Scientist: The binder covers an exposed strand edge and the neighboring helices of a TPM domain-containing protein from Taylorella equigenitalis.

The target sequence is MAGDKFINALGVTQLSGIYIKRRYFKDSDIAELEALVKNSETKHKAELVVAIETYPPSGETTSHERALEIFGRLRVWDTPKNSGVLLYINLSVRSIEIIADRGISVPNNLWQSVCAGVSSHFAQKQYLVGLKKGIEEITDYLSEYHQEDVENPEINRFPDKPHIL

The starting 72-residue minibinder is MSAAERAELFEVRMRDAFLAEGNDAKGHEYAELFLELVAAGLSEAEARRRWARDYEEYLRRQGVQVISSRPN

This is the structural model for those sequences.
Amino acid sequence: MAGDKFINALGVTQLSGIYIKRRYFKDSDIAELEALVKNSETKHKAELVVAIETYPPSGETTSHERALEIFGRLRVWDTPKNSGVLLYINLSVRSIEIIADRGISVPNNLWQSVCAGVSSHFAQKQYLVGLKKGIEEITDYLSEYHQEDVENPEINRFPDKPHIL
Amino acid sequence: MSAAERAELFEVRMRDAFLAEGNDAKGHEYAELFLELVAAGLSEAEARRRWARDYEEYLRRQGVQVISSRPN
Repeated sequence: MAGDKFINALGVTQLSGIYIKRRYFKDSDIAELEALVKNSETKHKAELVVAIETYPPSGETTSHERALEIFGRLRVWDTPKNSGVLLYINLSVRSIEIIADRGISVPNNLWQSVCAGVSSHFAQKQYLVGLKKGIEEITDYLSEYHQEDVENPEINRFPDKPHIL
Repeated sequence: MSAAERAELFEVRMRDAFLAEGNDAKGHEYAELFLELVAAGLSEAEARRRWARDYEEYLRRQGVQVISSRPN
């Protein structure tokens, strides 16, 4: 093989994810997302986990498969009231996945609407705007459908900041 | 890297995630299923696909909502 560039080349999707991360997710942008997640925690008793991944570790792993791995790996399933919610973003393919545990009564079509809205913003390269709106919509739905439990003091088992993978 | 070495690396990464959260039982359970699939001769990609499919089926039977960005 002449030139060796194929031996060391990253895939197109991996490069796209790296570019999006570097261009659109600076430290100040991450801090804004952290603040939204922290503010979300003051409005409901669910456990919201946001995971943003530049690209998955294996190029053969789909975003859907990866979201399931992250849900298991970060123990989003392990809450006292089965009230964990994962928002998983794969920047490399601009995909959005939501996994809501069985204690969350937000209707499925509302989750689908959140995903569609975020995806629409991503198609316009409005990554931070789309994520902020998605987190705010999730927060509103969780506030409406998963009310505070005054008899059980909240124990936060998850970090407040997004998981940048 | 042999199939067995890849399976062990996956187990270590899953175990590390669950140990960081203080619950290594689920990490071992998922890694054991992965190792069984690799031992049955599946590639890593096929093992991940089968593991994810089985896990999603389990989650959905329990009432977990799994929503993707792609249209159904």

Colleague: The binder's strand pairs with target Ile96, Ile98 and Ala100, while its third helix lies across target Leu68, Phe71 and Gly72. Every structure and outcome here is computed, with no experimental check.

Scientist: What does the first round, H28N/S43V, do for the binder?

Colleague: It ranks far higher, and both mutations are kept. In the second helix, Asn28 rests against target Trp77, where His28 has no steady contact. Binder Glu32 also gains a salt bridge to target Arg75, and binder Leu35 reaches target Glu69. Loop position 43 makes no lasting contact either way, but the mutations' effects cannot be separated.

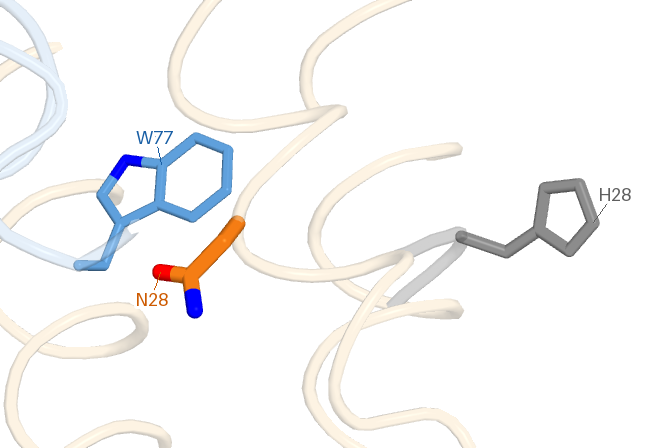
H28N beside target Trp77, the old binder overlaid on the new pose, with the old side chain gray, the new orange and target residues blue. In every panel, a dashed line is a polar contact in that particular model; the discussion ignores those that don't recur across predictions.

Scientist: And E32Q/G63P/I67W on that background?

Colleague: It ranks far lower, with no reliable placement of the binder. Gln32 cannot form the salt bridge, and tryptophan may crowd the spot where Ile67 fits against target Ile98, Trp111 and Gln112. Proline could also strain the loop.

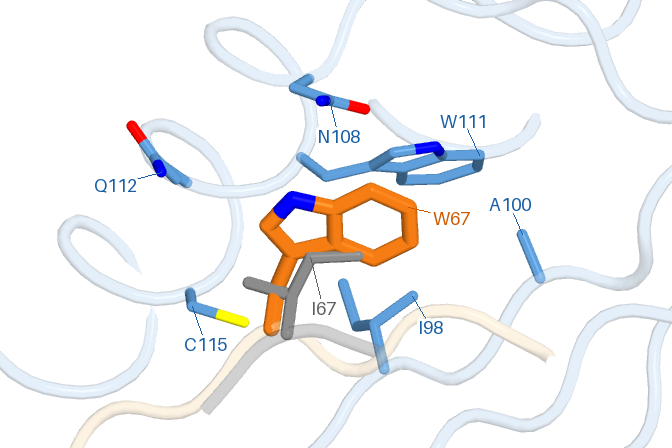
I67W among target Ile98, Trp111 and Gln112.

Scientist: What about A52G/Y55K/S68N?

Colleague: The calculation strongly disfavors it, leaving the pose uncertain. In the best design so far, Ala52 touches target Glu65, Tyr55 covers target Leu68, Phe71 and Gly72, and Ser68 hydrogen-bonds to target Glu97. Losing the aromatic cover is one plausible cause.

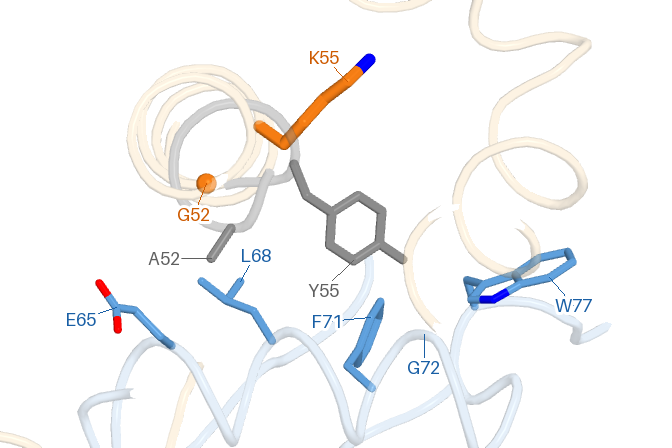
Y55K and A52G overlaid on the earlier pose, near target Glu65, Leu68 and Phe71.

Scientist: How does Q65E/I67M fare?

Colleague: It is far inferior by the score. Gln65 hydrogen-bonds to the backbone of target Val106 and Asn108; glutamate, lacking an amide donor, loses those bonds, though it bonds to Asn108 another way. Met67 loses the strand pairing with target Ile98.

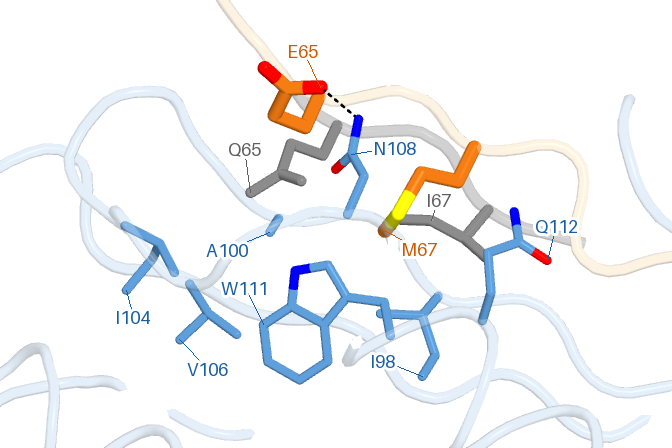
I67M and Q65E near target Ile98, Val106 and Asn108.

Scientist: And V66M/S69W, also in the strand?

Colleague: It ranks about level and is not kept. Met66 adds target His64 and Leu68 to valine's contact with Ile99. Trp69 keeps serine's pairing with target Ile96 and spreads onto Gln112 and Ala116. Contacts lost at target Glu60 and Glu65 may offset these gains.

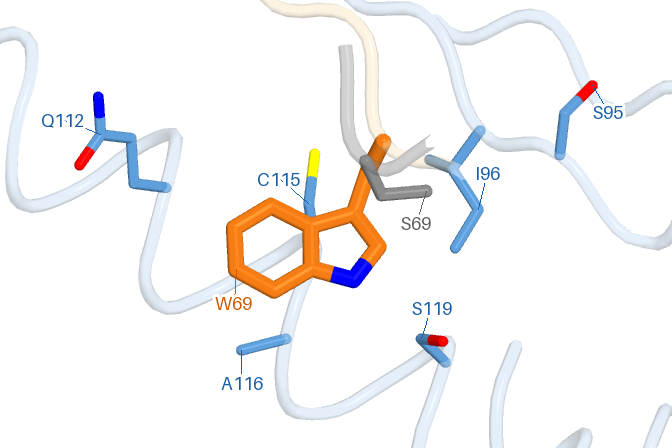
S69W near target Ile96, Gln112, Cys115 and Ala116.

Scientist: What comes of E56M/S69I?

Colleague: It ranks far lower, without a dependable pose. Methionine gives up Glu56's hydrogen bond to target His64, and isoleucine lacks the Ser69 hydroxyl beside target Ile96. Since position 69 accommodates tryptophan, size alone seems an unlikely explanation.

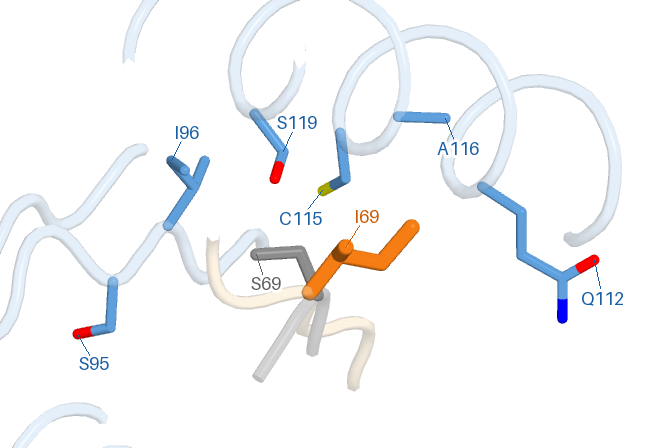
S69I beside target Ile96 and Cys115.

Scientist: And E36K/R49Y?

Colleague: It is heavily disfavored, and the binder's position is unresolved. Arg49 hydrogen-bonds to the backbone of target Glu60 and lies against Glu65, an acidic patch that may suit tyrosine less. Glu36 has no steady contact, but its charge reversal could matter too.

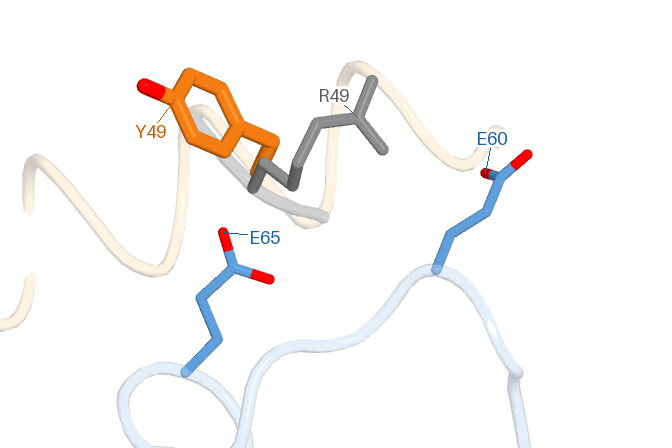
R49Y near target Glu60 and Glu65.

Scientist: Where does Q62Y/V64K land?

Colleague: Far lower in the ranking. Tyr62 trades glutamine's hydrogen bond to target Arg102 for packing. Lys64 reaches beyond valine's partner, target Asp101, to Phe71, Ile99 and Ala100, while binder Gln65 loses its bond to the target's Asn108 backbone. Partly burying a charge may cost more than the added contacts return.

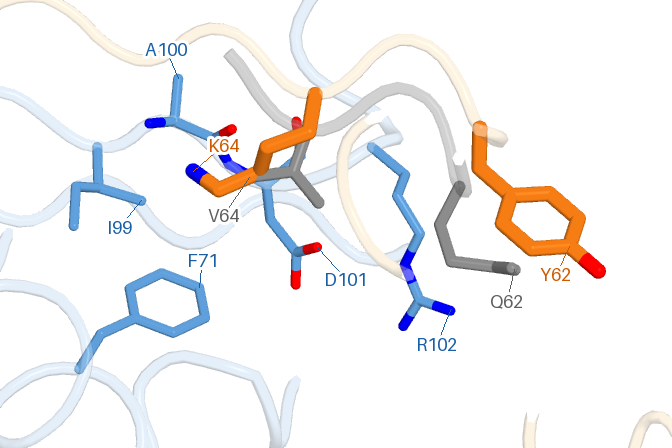
V64K and Q62Y near target Phe71, Asp101 and Arg102.

Scientist: What about E29K/A52L/E56S?

Colleague: By the score it is far inferior. Leu52 extends from target Glu65 to Glu69, and Lys29 loses a glancing contact with target Trp77. Ser56 still bonds to target His64, but both it and binder Tyr55 lose target Leu68, which may be the costly part.

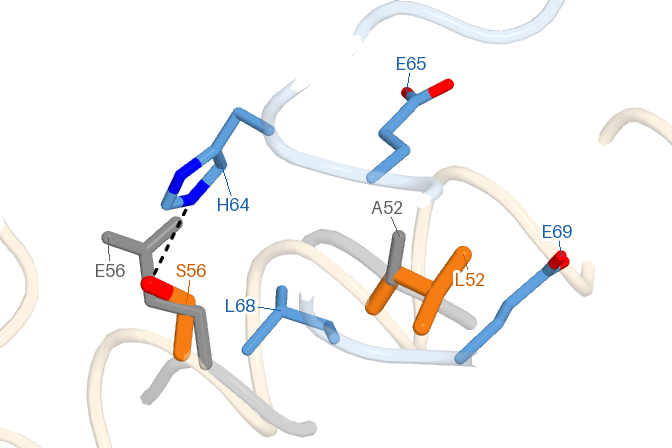
A52L and E56S near target His64, Glu65, Leu68 and Glu69.

Scientist: And E56D/Q65H?

Colleague: It ranks lower. The shorter Asp56 retains the bond to target His64 and the contact with Leu68, but stops packing against the histidine. His65 bonds to target Asn108 yet loses glutamine's bonds to the Val106 and Asn108 backbone, suggesting that precise reach matters.

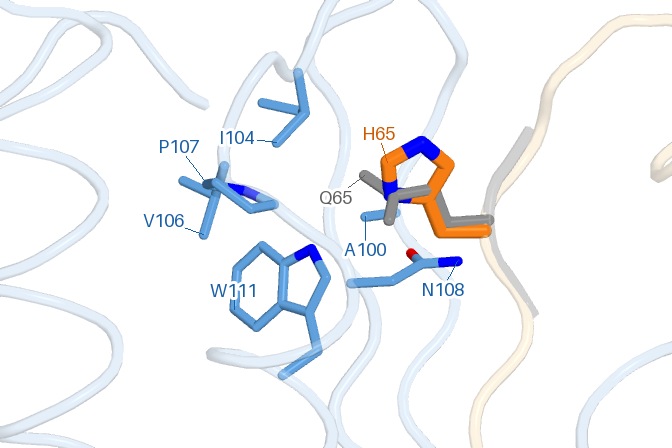
Q65H beside target Val106 and Asn108.

Scientist: How does L35K/R70L do?

Colleague: The calculation strongly disfavors it. Leu35 lies against target Glu69, Gly72 and Arg73, whereas Lys35 finds no steady partner. Leu70 touches target Ser95 as arginine does, so the contacts point more toward position 35.

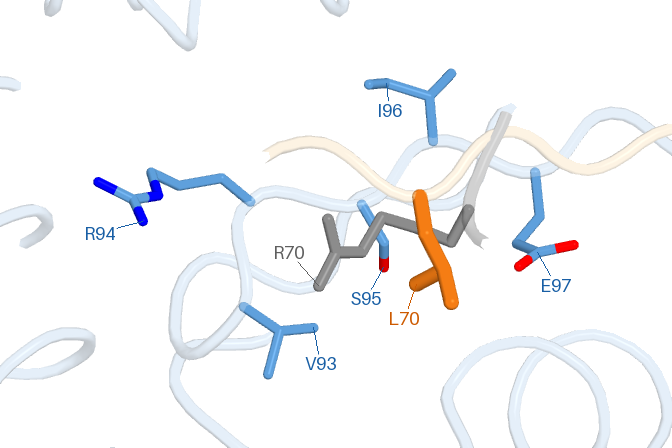
R70L beside target Ser95.

Scientist: And L35N/R70T, at the same positions?

Colleague: It ranks lower, though less severely. Asn35 stays against target Glu69 and Arg73 and bonds to the Glu69 backbone, perhaps partly replacing leucine. Thr70 only grazes target Ser95, and binder Arg48 and Arg49 lose contacts.

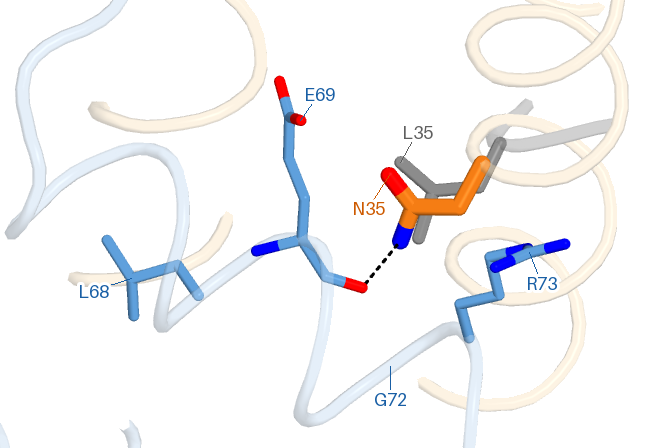
L35N near target Glu69, Gly72 and Arg73.

Scientist: What happens with Y55F/E56N/R70K?

Colleague: It is far inferior by the score, with no trustworthy pose. The binder loses Tyr55's hydroxyl, Glu56's charge and reach beside target His64, and Arg70's guanidinium near target Ser95. The contacts cannot say which matters.

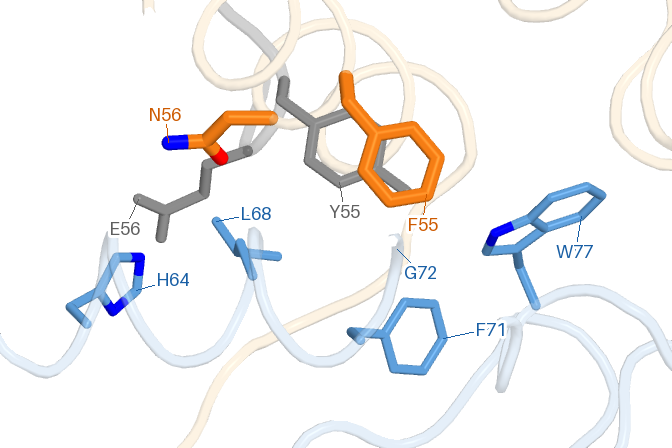
Y55F and E56N near target His64, Leu68 and Phe71.

Scientist: And E32S/W51F?

Colleague: It ranks far higher and becomes the best design so far. Ser32 exchanges glutamate's salt bridge for hydrogen bonds to target Trp77 and the Gly72 backbone, while binder Glu29 takes over the bridge to target Arg75. Phe51 only brushes target Glu69, which Trp51 presses against. Smaller side chains may let the helices settle better, though neither mutation is tested alone.

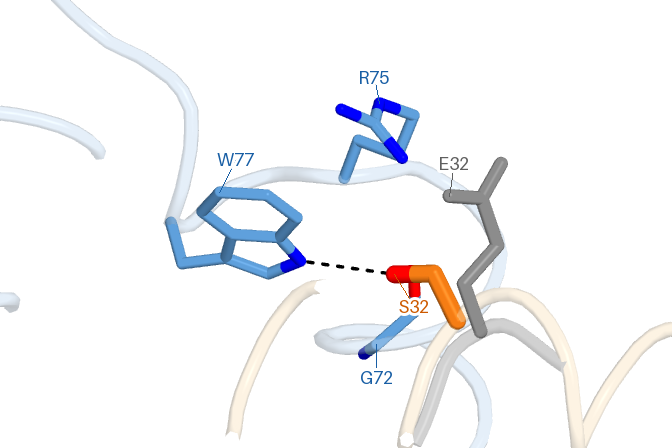
E32S near target Gly72, Arg75 and Trp77.

Scientist: What does V38I/E57R/Q62K do from there?

Colleague: The calculation favors it, and all three carry forward. Ile38 newly grazes target Glu69, position 57 still has no steady contact, and Lys62 lies against target Arg102 instead of hydrogen-bonding to it. Binder Ser32 loses its bond to target Trp77. These contacts do not explain the gain.

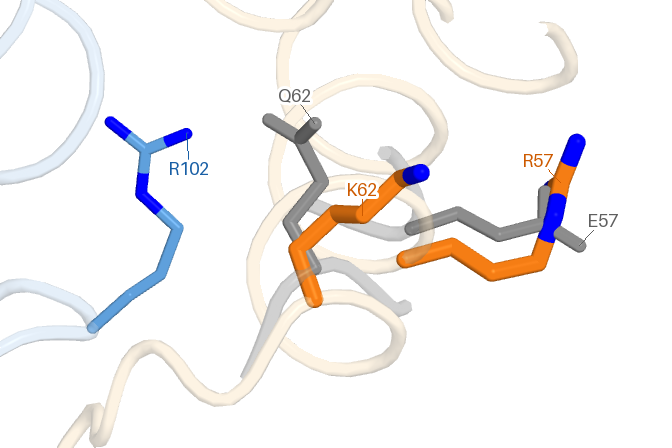
Q62K and E57R with target Arg102.

Scientist: And N28H/K62Q/P71K?

Colleague: The ranking is essentially unchanged, so these are not kept. His28 touches target Trp77 as asparagine does, and Gln62 restores the bond to target Arg102. Lys71 loses proline's contacts with target Arg94, Phe122 and Ala123, while binder Ser69 gains contact with target Ile96. The effects may cancel.

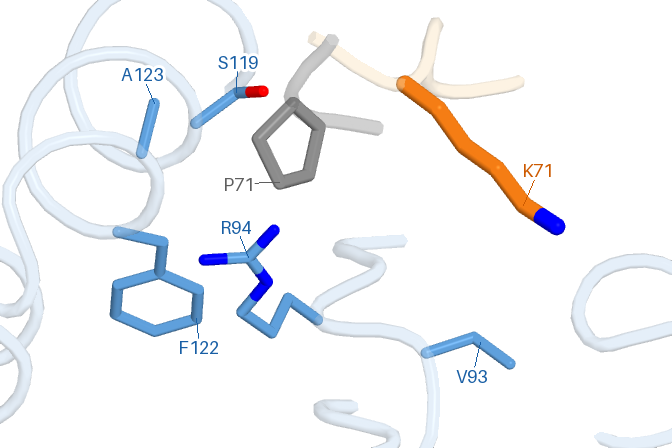
P71K near target Arg94, Phe122 and Ala123.

Scientist: Which design is best overall?

Colleague: The one carrying H28N/E32S/V38I/S43V/W51F/E57R/Q62K, which ranks far above the start and has a confidently predicted interface.

Its sequence is MSAAERAELFEVRMRDAFLAEGNDAKGNEYASLFLELIAAGLVEAEARRRFARDYERYLRRKGVQVISSRPN

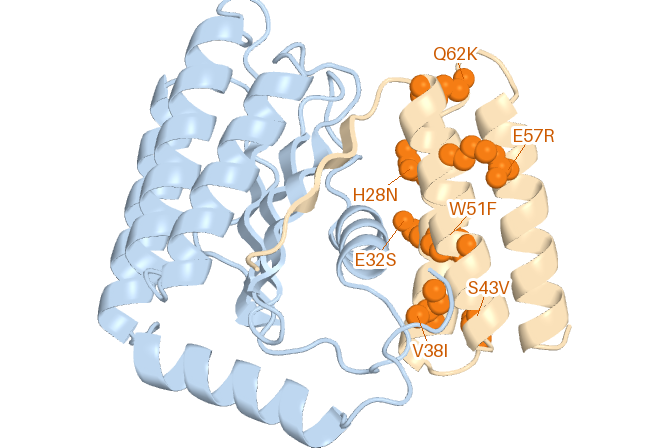
The final complex, target pale blue and binder pale orange, with side chains changed from the start as orange spheres.

Scientist: So what does this target want from a binder?

Colleague: The predictions favor a strand paired with target Ile96, Ile98 and Ala100, with an amide at binder position 65 to reach the target backbone and isoleucine at 67 against target Trp111. On the binder's helices, they favor Leu35, Tyr55 and Leu59 covering the target from Leu68 to Gly72, and Glu56 reaching both target His64 and Leu68. Binder Glu29 and Arg48 supply opposite charges to target Arg75 and Glu69, and a small polar residue at 32 is favored together with Phe51.

Variants that put lysine at 35, 55 or 64, or replace Arg49, Glu56, Gln65 or Ile67, are disfavored. Those mutations all come in combinations, so each individual preference remains an inference.